User: The target is 5-hydroxyisourate hydrolase isoform X1 from Pristiophorus japonicus.

Target sequence: MSTLRLLHIQDHLITNKSNCPDRSMAQSPLTTHILNTAQGVPATHVAVSVSRLEDKDWVEIARGVTNSDGRCPDLLTSQTFIPGTYKMKFATAEYWESLKMPSFYPYIEIVFYILDTSQKYHIALLLSPFSYSTYRGS

Starting minibinder: SSEISRLIQQHAQTGQDELDPQGEYFMNRYIEYLLQGKYAYSEKDRQIFIKKQEQLLKEMDKAIKNYKNKEMKYAMSIILKIFNLLLEEVKNQ

Reply: All structures and outcomes here come from computation, not from experimental measurement.

User: What does Q36H/S42Q do to the binder?

Reply: It is predicted to bind much worse, so the start remains the reference. Binder Q36 lies against target L126 and hydrogen-bonds to Y135, while S42 only grazes target S138. The variant has no reliable placement, leaving the cause unclear.

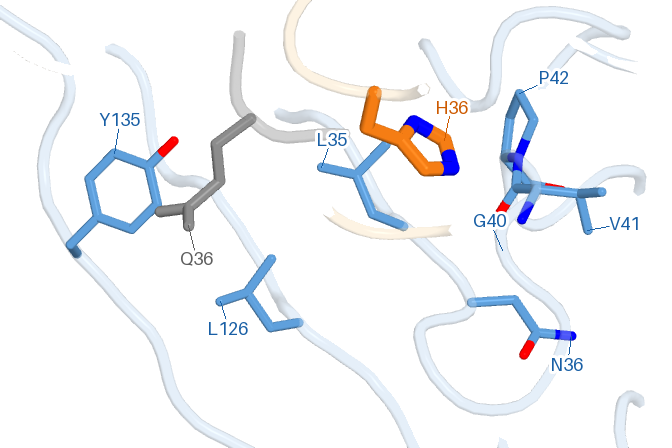
Q36H overlaid on the reference pose near target L126 and Y135, with the old side chain gray, the new orange and target residues blue. Each close-up shows one of several predicted models, with close polar atoms joined by dashes; the text counts only contacts that most of the models share.

User: And D45T/F49L, in helix 3?

Reply: Predicted binding is worse, and the pose is uncertain. D45 hydrogen-bonds to target S138, and F49 rests on Y135. Removing the charge or the ring may loosen the hold on the target's tail.

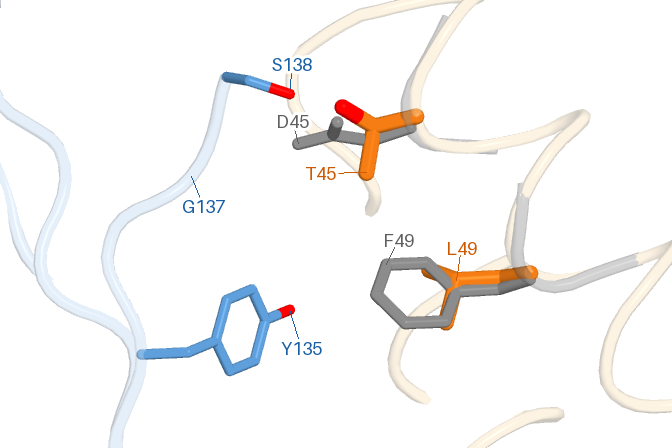
D45T/F49L overlaid on the reference pose near target Y135 and S138.

User: What about I8M/M27L/K38R/K44P?

Reply: This is predicted to bind far worse, with no dependable pose. Binder I8 and M27 flank target L6, K38 meets L13, and K44 skims S138. Reshaped packing or a proline in helix 3 could be responsible.

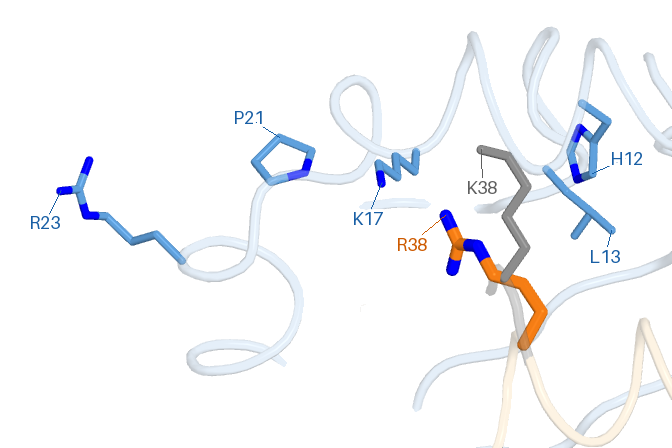
K38R near target H12, L13 and R23.

User: How does D17S/L19K/E32D/F83I fare?

Reply: Much worse binding is predicted, without a settled pose. Binder D17 hydrogen-bonds to target M1, S2 and T3, an arrangement serine may not reproduce. The other substitutions alter residues touching target S2, T37, L126 and L6.

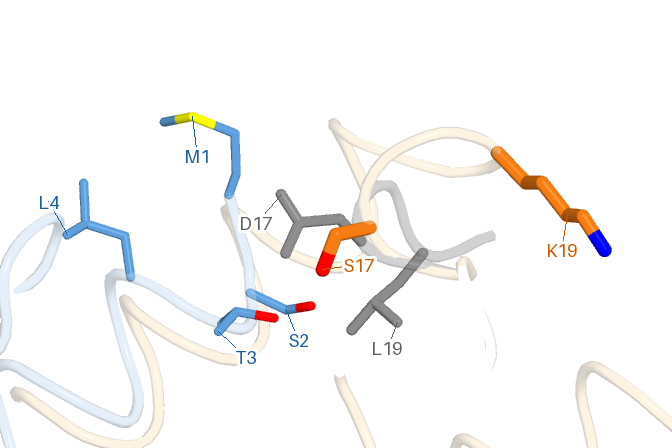
D17S/L19K overlaid on the reference pose near target M1, S2 and T3.

User: Next is H11F/L34I/Q36A/Y41D.

Reply: It is predicted to bind about equally well, and the reference stays. F11 trades a hydrogen bond to target S2 for packing that reaches L6, and I34 still touches L13. A36 loses the bond to target Y135, while D41 gives up S138 but forms a salt bridge with R71. Gains and losses may cancel.

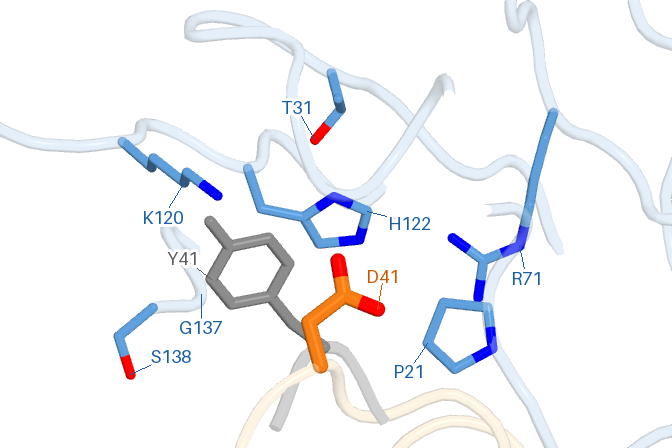
Y41D near target R71, H122 and S138.

User: What happens with D17V/D45H?

Reply: The pair is predicted to bind much worse and cannot be placed reliably. These aspartates hydrogen-bond to opposite ends of the target chain. Valine's side chain cannot do that, and histidine may fit poorly beside target S138.

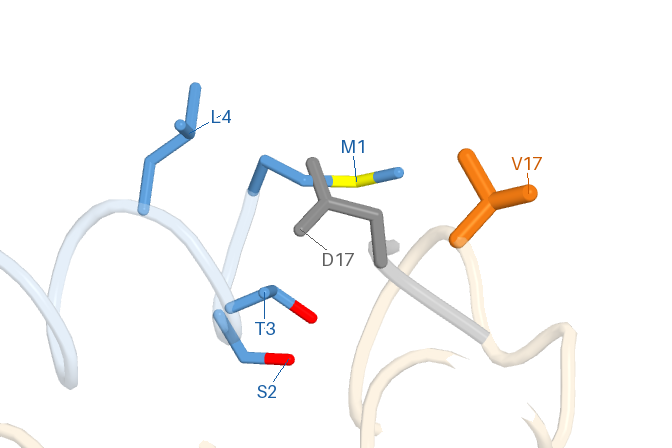
D17V near target M1, S2 and T3.

User: And D17L/A40E/L86E/E89Y?

Reply: The prediction is far worse binding, with no clear pose. Leucine removes D17's polar group, and L86E puts a charge where the binder meets hydrophobic target I9 and I14. Either could hurt, as could the changes at binder 40 and 89.

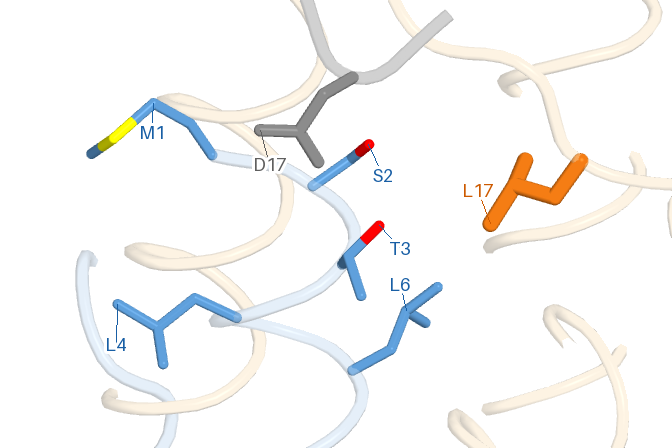
D17L overlaid on the reference pose near target M1, S2 and T3.

User: What does Q16M/F83R give?

Reply: Predicted binding is much worse, and no trustworthy pose emerges. Binder Q16 hardly reaches target S2, whereas F83 lies against L6. A charged arginine in that nonpolar spot is the likelier problem.

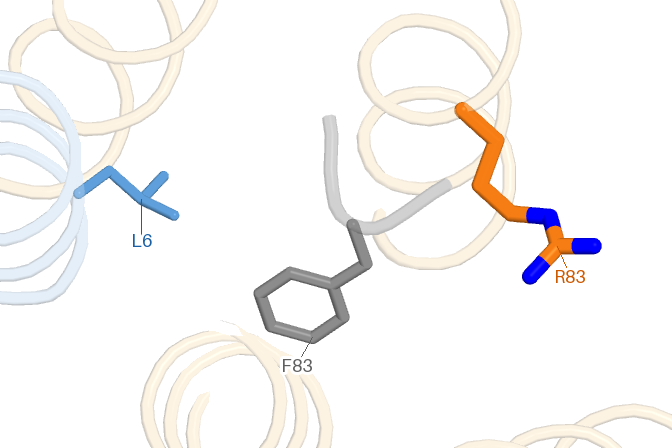
F83R overlaid on the reference pose near target L6.

User: How about L35M/Y41F/R46E/L86M?

Reply: It is predicted to bind far worse, with an unresolved pose. Binder L35 sits on target L35, T37 and G40, Y41 on H122, and L86 on I9. These swaps look mild, and R46E removes a like charge near target R23, so the contacts offer little explanation.

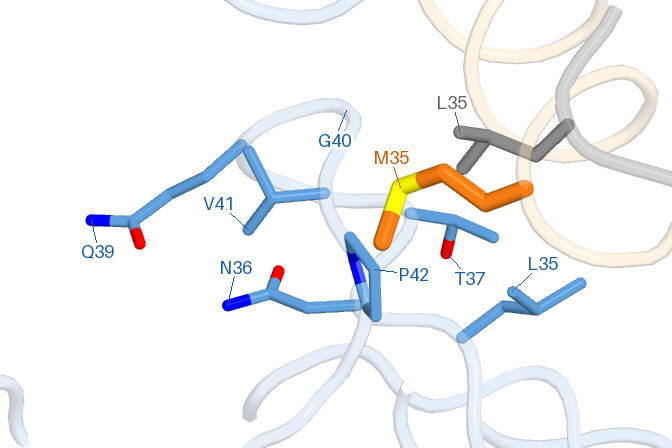
L35M overlaid on the reference pose near target L35, T37 and G40.

User: And N28D/Q36A, in helix 2?

Reply: This is predicted to bind much better and becomes the reference. At binder 28, a hydrogen bond to target R5 becomes a salt bridge. A36 touches target L126 without bonding to Y135, and binder E32 gains a hydrogen bond to S133. Q36A also appeared in the neutral trial, which points toward the new charge pair without isolating it.

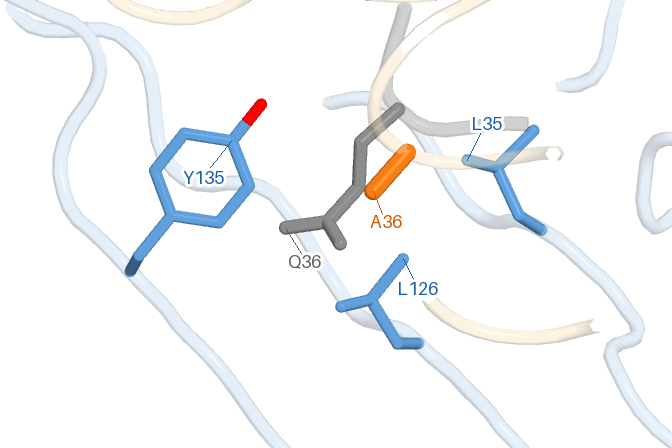
Q36A near target L35, L126 and Y135.

User: What does I4L/L35W/I48F/L86I do?

Reply: Better binding is predicted, and all four carry forward. W35 keeps target T37 and G40 and also reaches I9 and H12, so its broad ring plausibly bridges the target's helix and neighboring sheet. L4 still touches target Q10, I86 keeps L13 but loses I9, and F48 makes no lasting contact.

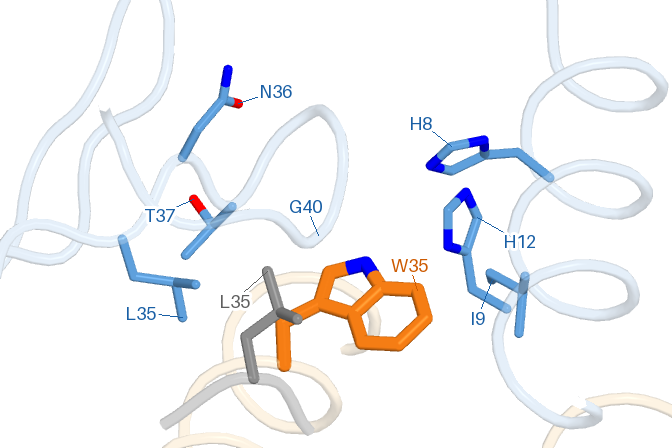
L35W near target I9, H12, T37 and G40.

User: Next is E18Q/L19A/K38V/A40L.

Reply: It is predicted to bind much worse, with no reliable pose. Binder E18 and L19 touch target M1 and S2, and A40 brushes Y135. K38 hydrogen-bonds to the backbone of target H12, which valine's side chain cannot do, though that is only one possible cause.

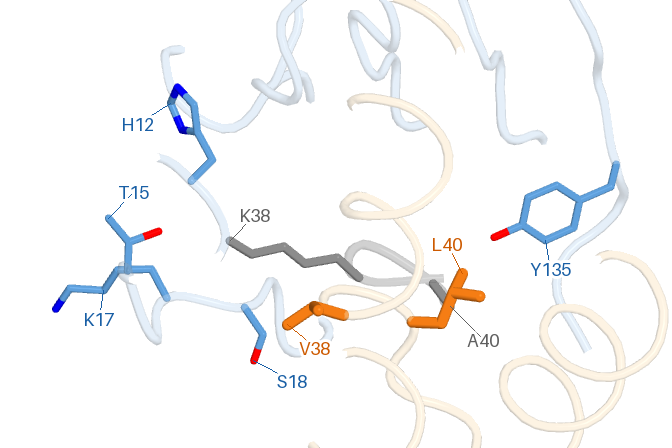
K38V/A40L overlaid on the reference pose near target H12, K17 and Y135.

User: What about H11L/D17E/W35H/Y41E?

Reply: Predicted binding is far worse. L11 and E17 lose the hydrogen bonds to the target's N-terminus, and the smaller H35 touches L13 but leaves I9 and H12. E41 pairs with target R71 while releasing Y135, G137 and S138, apparently too little compensation.

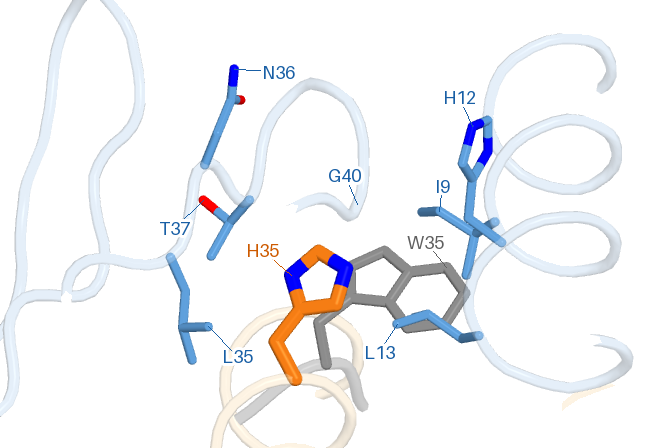
W35H near target I9, H12, L13 and T37.

User: And M27T/R29K/I31T/L34F?

Reply: This set is predicted to bind better, making it the new reference. T31 keeps target I9, adds M1 and hydrogen-bonds to R5, while F34 spans I9 and L13. T27 leaves target S2, R5 and L6 for M1, and K29 stays peripheral. Binder H11 and D17 shift their hydrogen bonds to M1, so the smaller threonines may make room for the target's N-terminus.

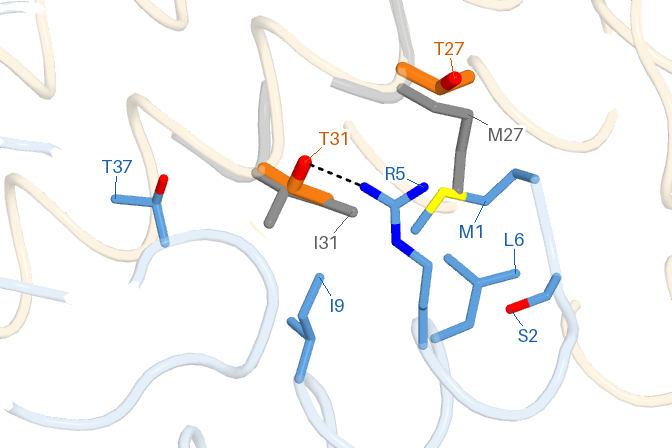
I31T/M27T near target M1, R5 and I9.

User: How does L4G/D28I/I86A/Q93N fare?

Reply: The variant is predicted to bind much worse. I28 forfeits the salt bridge to target R5, G4 and A86 scarcely reach Q10, I9 and L13, and N93 loses the hydrogen bond to L13's backbone. All four loosen contact with the same target helix, which probably explains the drop.

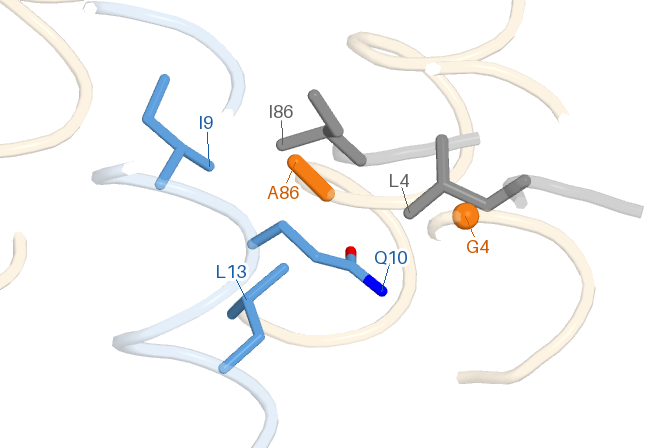
I86A/L4G near target I9, Q10 and L13.

User: What happens with S1Q/L19K/E32P/Y39M?

Reply: Far worse binding is predicted, and the pose is uncertain. Binder S1 is peripheral, but L19 touches target M1, E32 bonds to S133, and Y39 covers H33, L35 and P42. Proline could disrupt helix 2, and methionine lacks tyrosine's flat face.

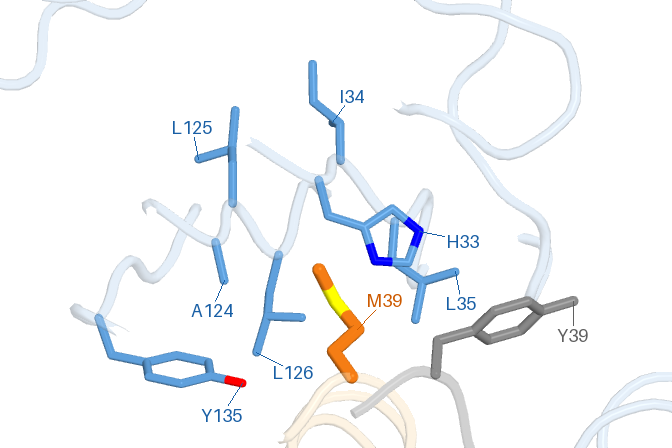
Y39M near target H33 and L35.

User: And L4Q/D17W/E24W/D45Q?

Reply: It is predicted to bind much worse, without a dependable placement. Binder L4 touches target Q10, and E24 has no lasting partner. The aspartates at both ends of the interface are replaced again, and larger residues may fit poorly beside target M1 and S138.

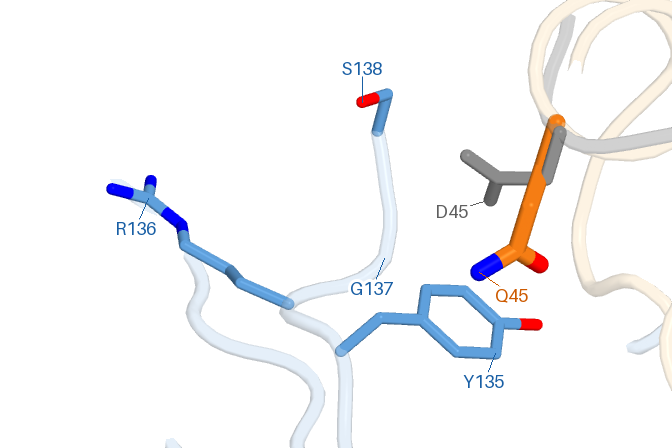
D45Q overlaid on the reference pose near target Y135 and S138.

User: What about L4I/T31M/W35Y/Y41D?

Reply: Predicted binding is far worse. I4 keeps target Q10, but M31 loses M1 and the hydrogen bond to R5, and Y35 gains target L35 while losing H8 and I9. D41 again trades the target's tail for R71. That substitution was tolerated in an earlier combination, so positions 31 and 35 are stronger suspects.

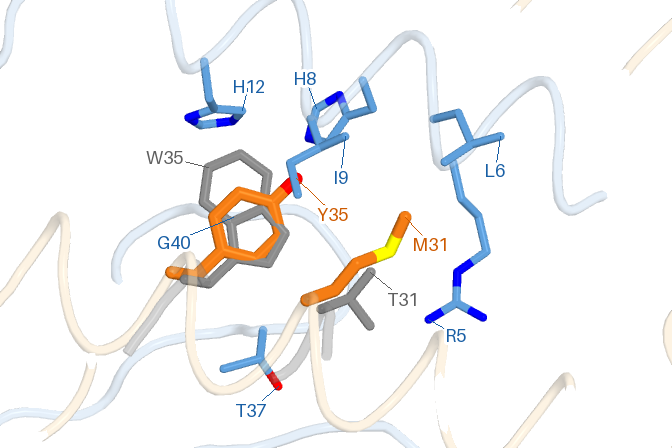
W35Y/T31M near target R5, H8, I9 and H12.

User: And W35Y/I82Y?

Reply: This pair is predicted to bind much worse, with no settled pose. Tyrosine may cover less of the target helix than W35 does, and at binder 82 it could crowd target L6. Their effects cannot be separated.

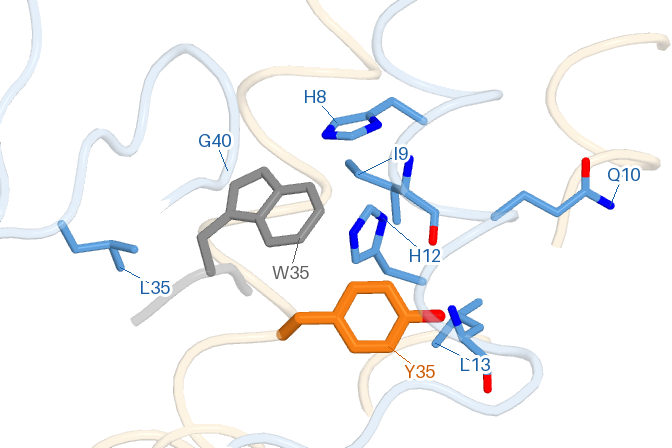
W35Y overlaid on the reference pose near target H8, I9 and H12.

User: Which design is best overall?

Reply: It combines N28D/Q36A, I4L/L35W/I48F/L86I and M27T/R29K/I31T/L34F. It is predicted to bind much better than the start, with a confidently modelled interface.

Final sequence: SSELSRLIQQHAQTGQDELDPQGEYFTDKYTEYFWAGKYAYSEKDRQFFIKKQEQLLKEMDKAIKNYKNKEMKYAMSIILKIFNLILEEVKNQ

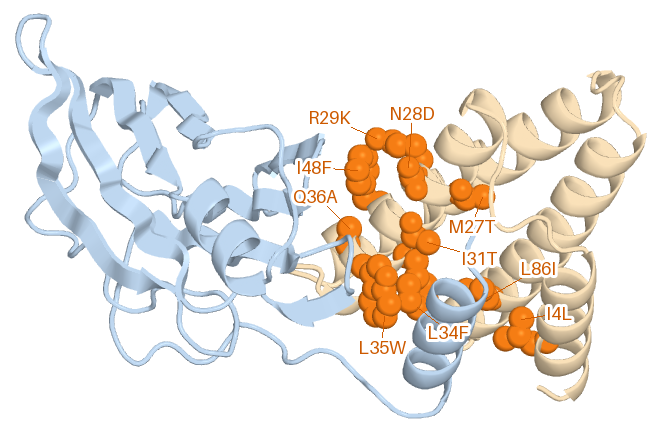
The final complex, with the target pale blue, the binder pale orange and side chains differing from the start as orange spheres.

User: What does this target want from a binder?

Reply: The predictions favor hydrophobic cover for the target helix bearing L6, I9 and L13, supplied by binder I8, F34, I82 and I86, with W35 bridging to target T37 and G40. Beside target R5, they favor an acid at binder 28 and a small hydroxyl-bearing residue at 31.

On the target's sheet, the favored design places aromatic Y39 against H33, L35 and P42, and A36 and F49 against L126. Binder D17 holds the target's N-terminus, while Y41 and D45 hold its tail.

Since substitutions always come in groups, individual preferences are inferences. The predictions argue against replacing D17 or D45, shrinking W35, removing the charge at 28, putting charges at nonpolar positions 83 and 86, and introducing proline into the interface helices.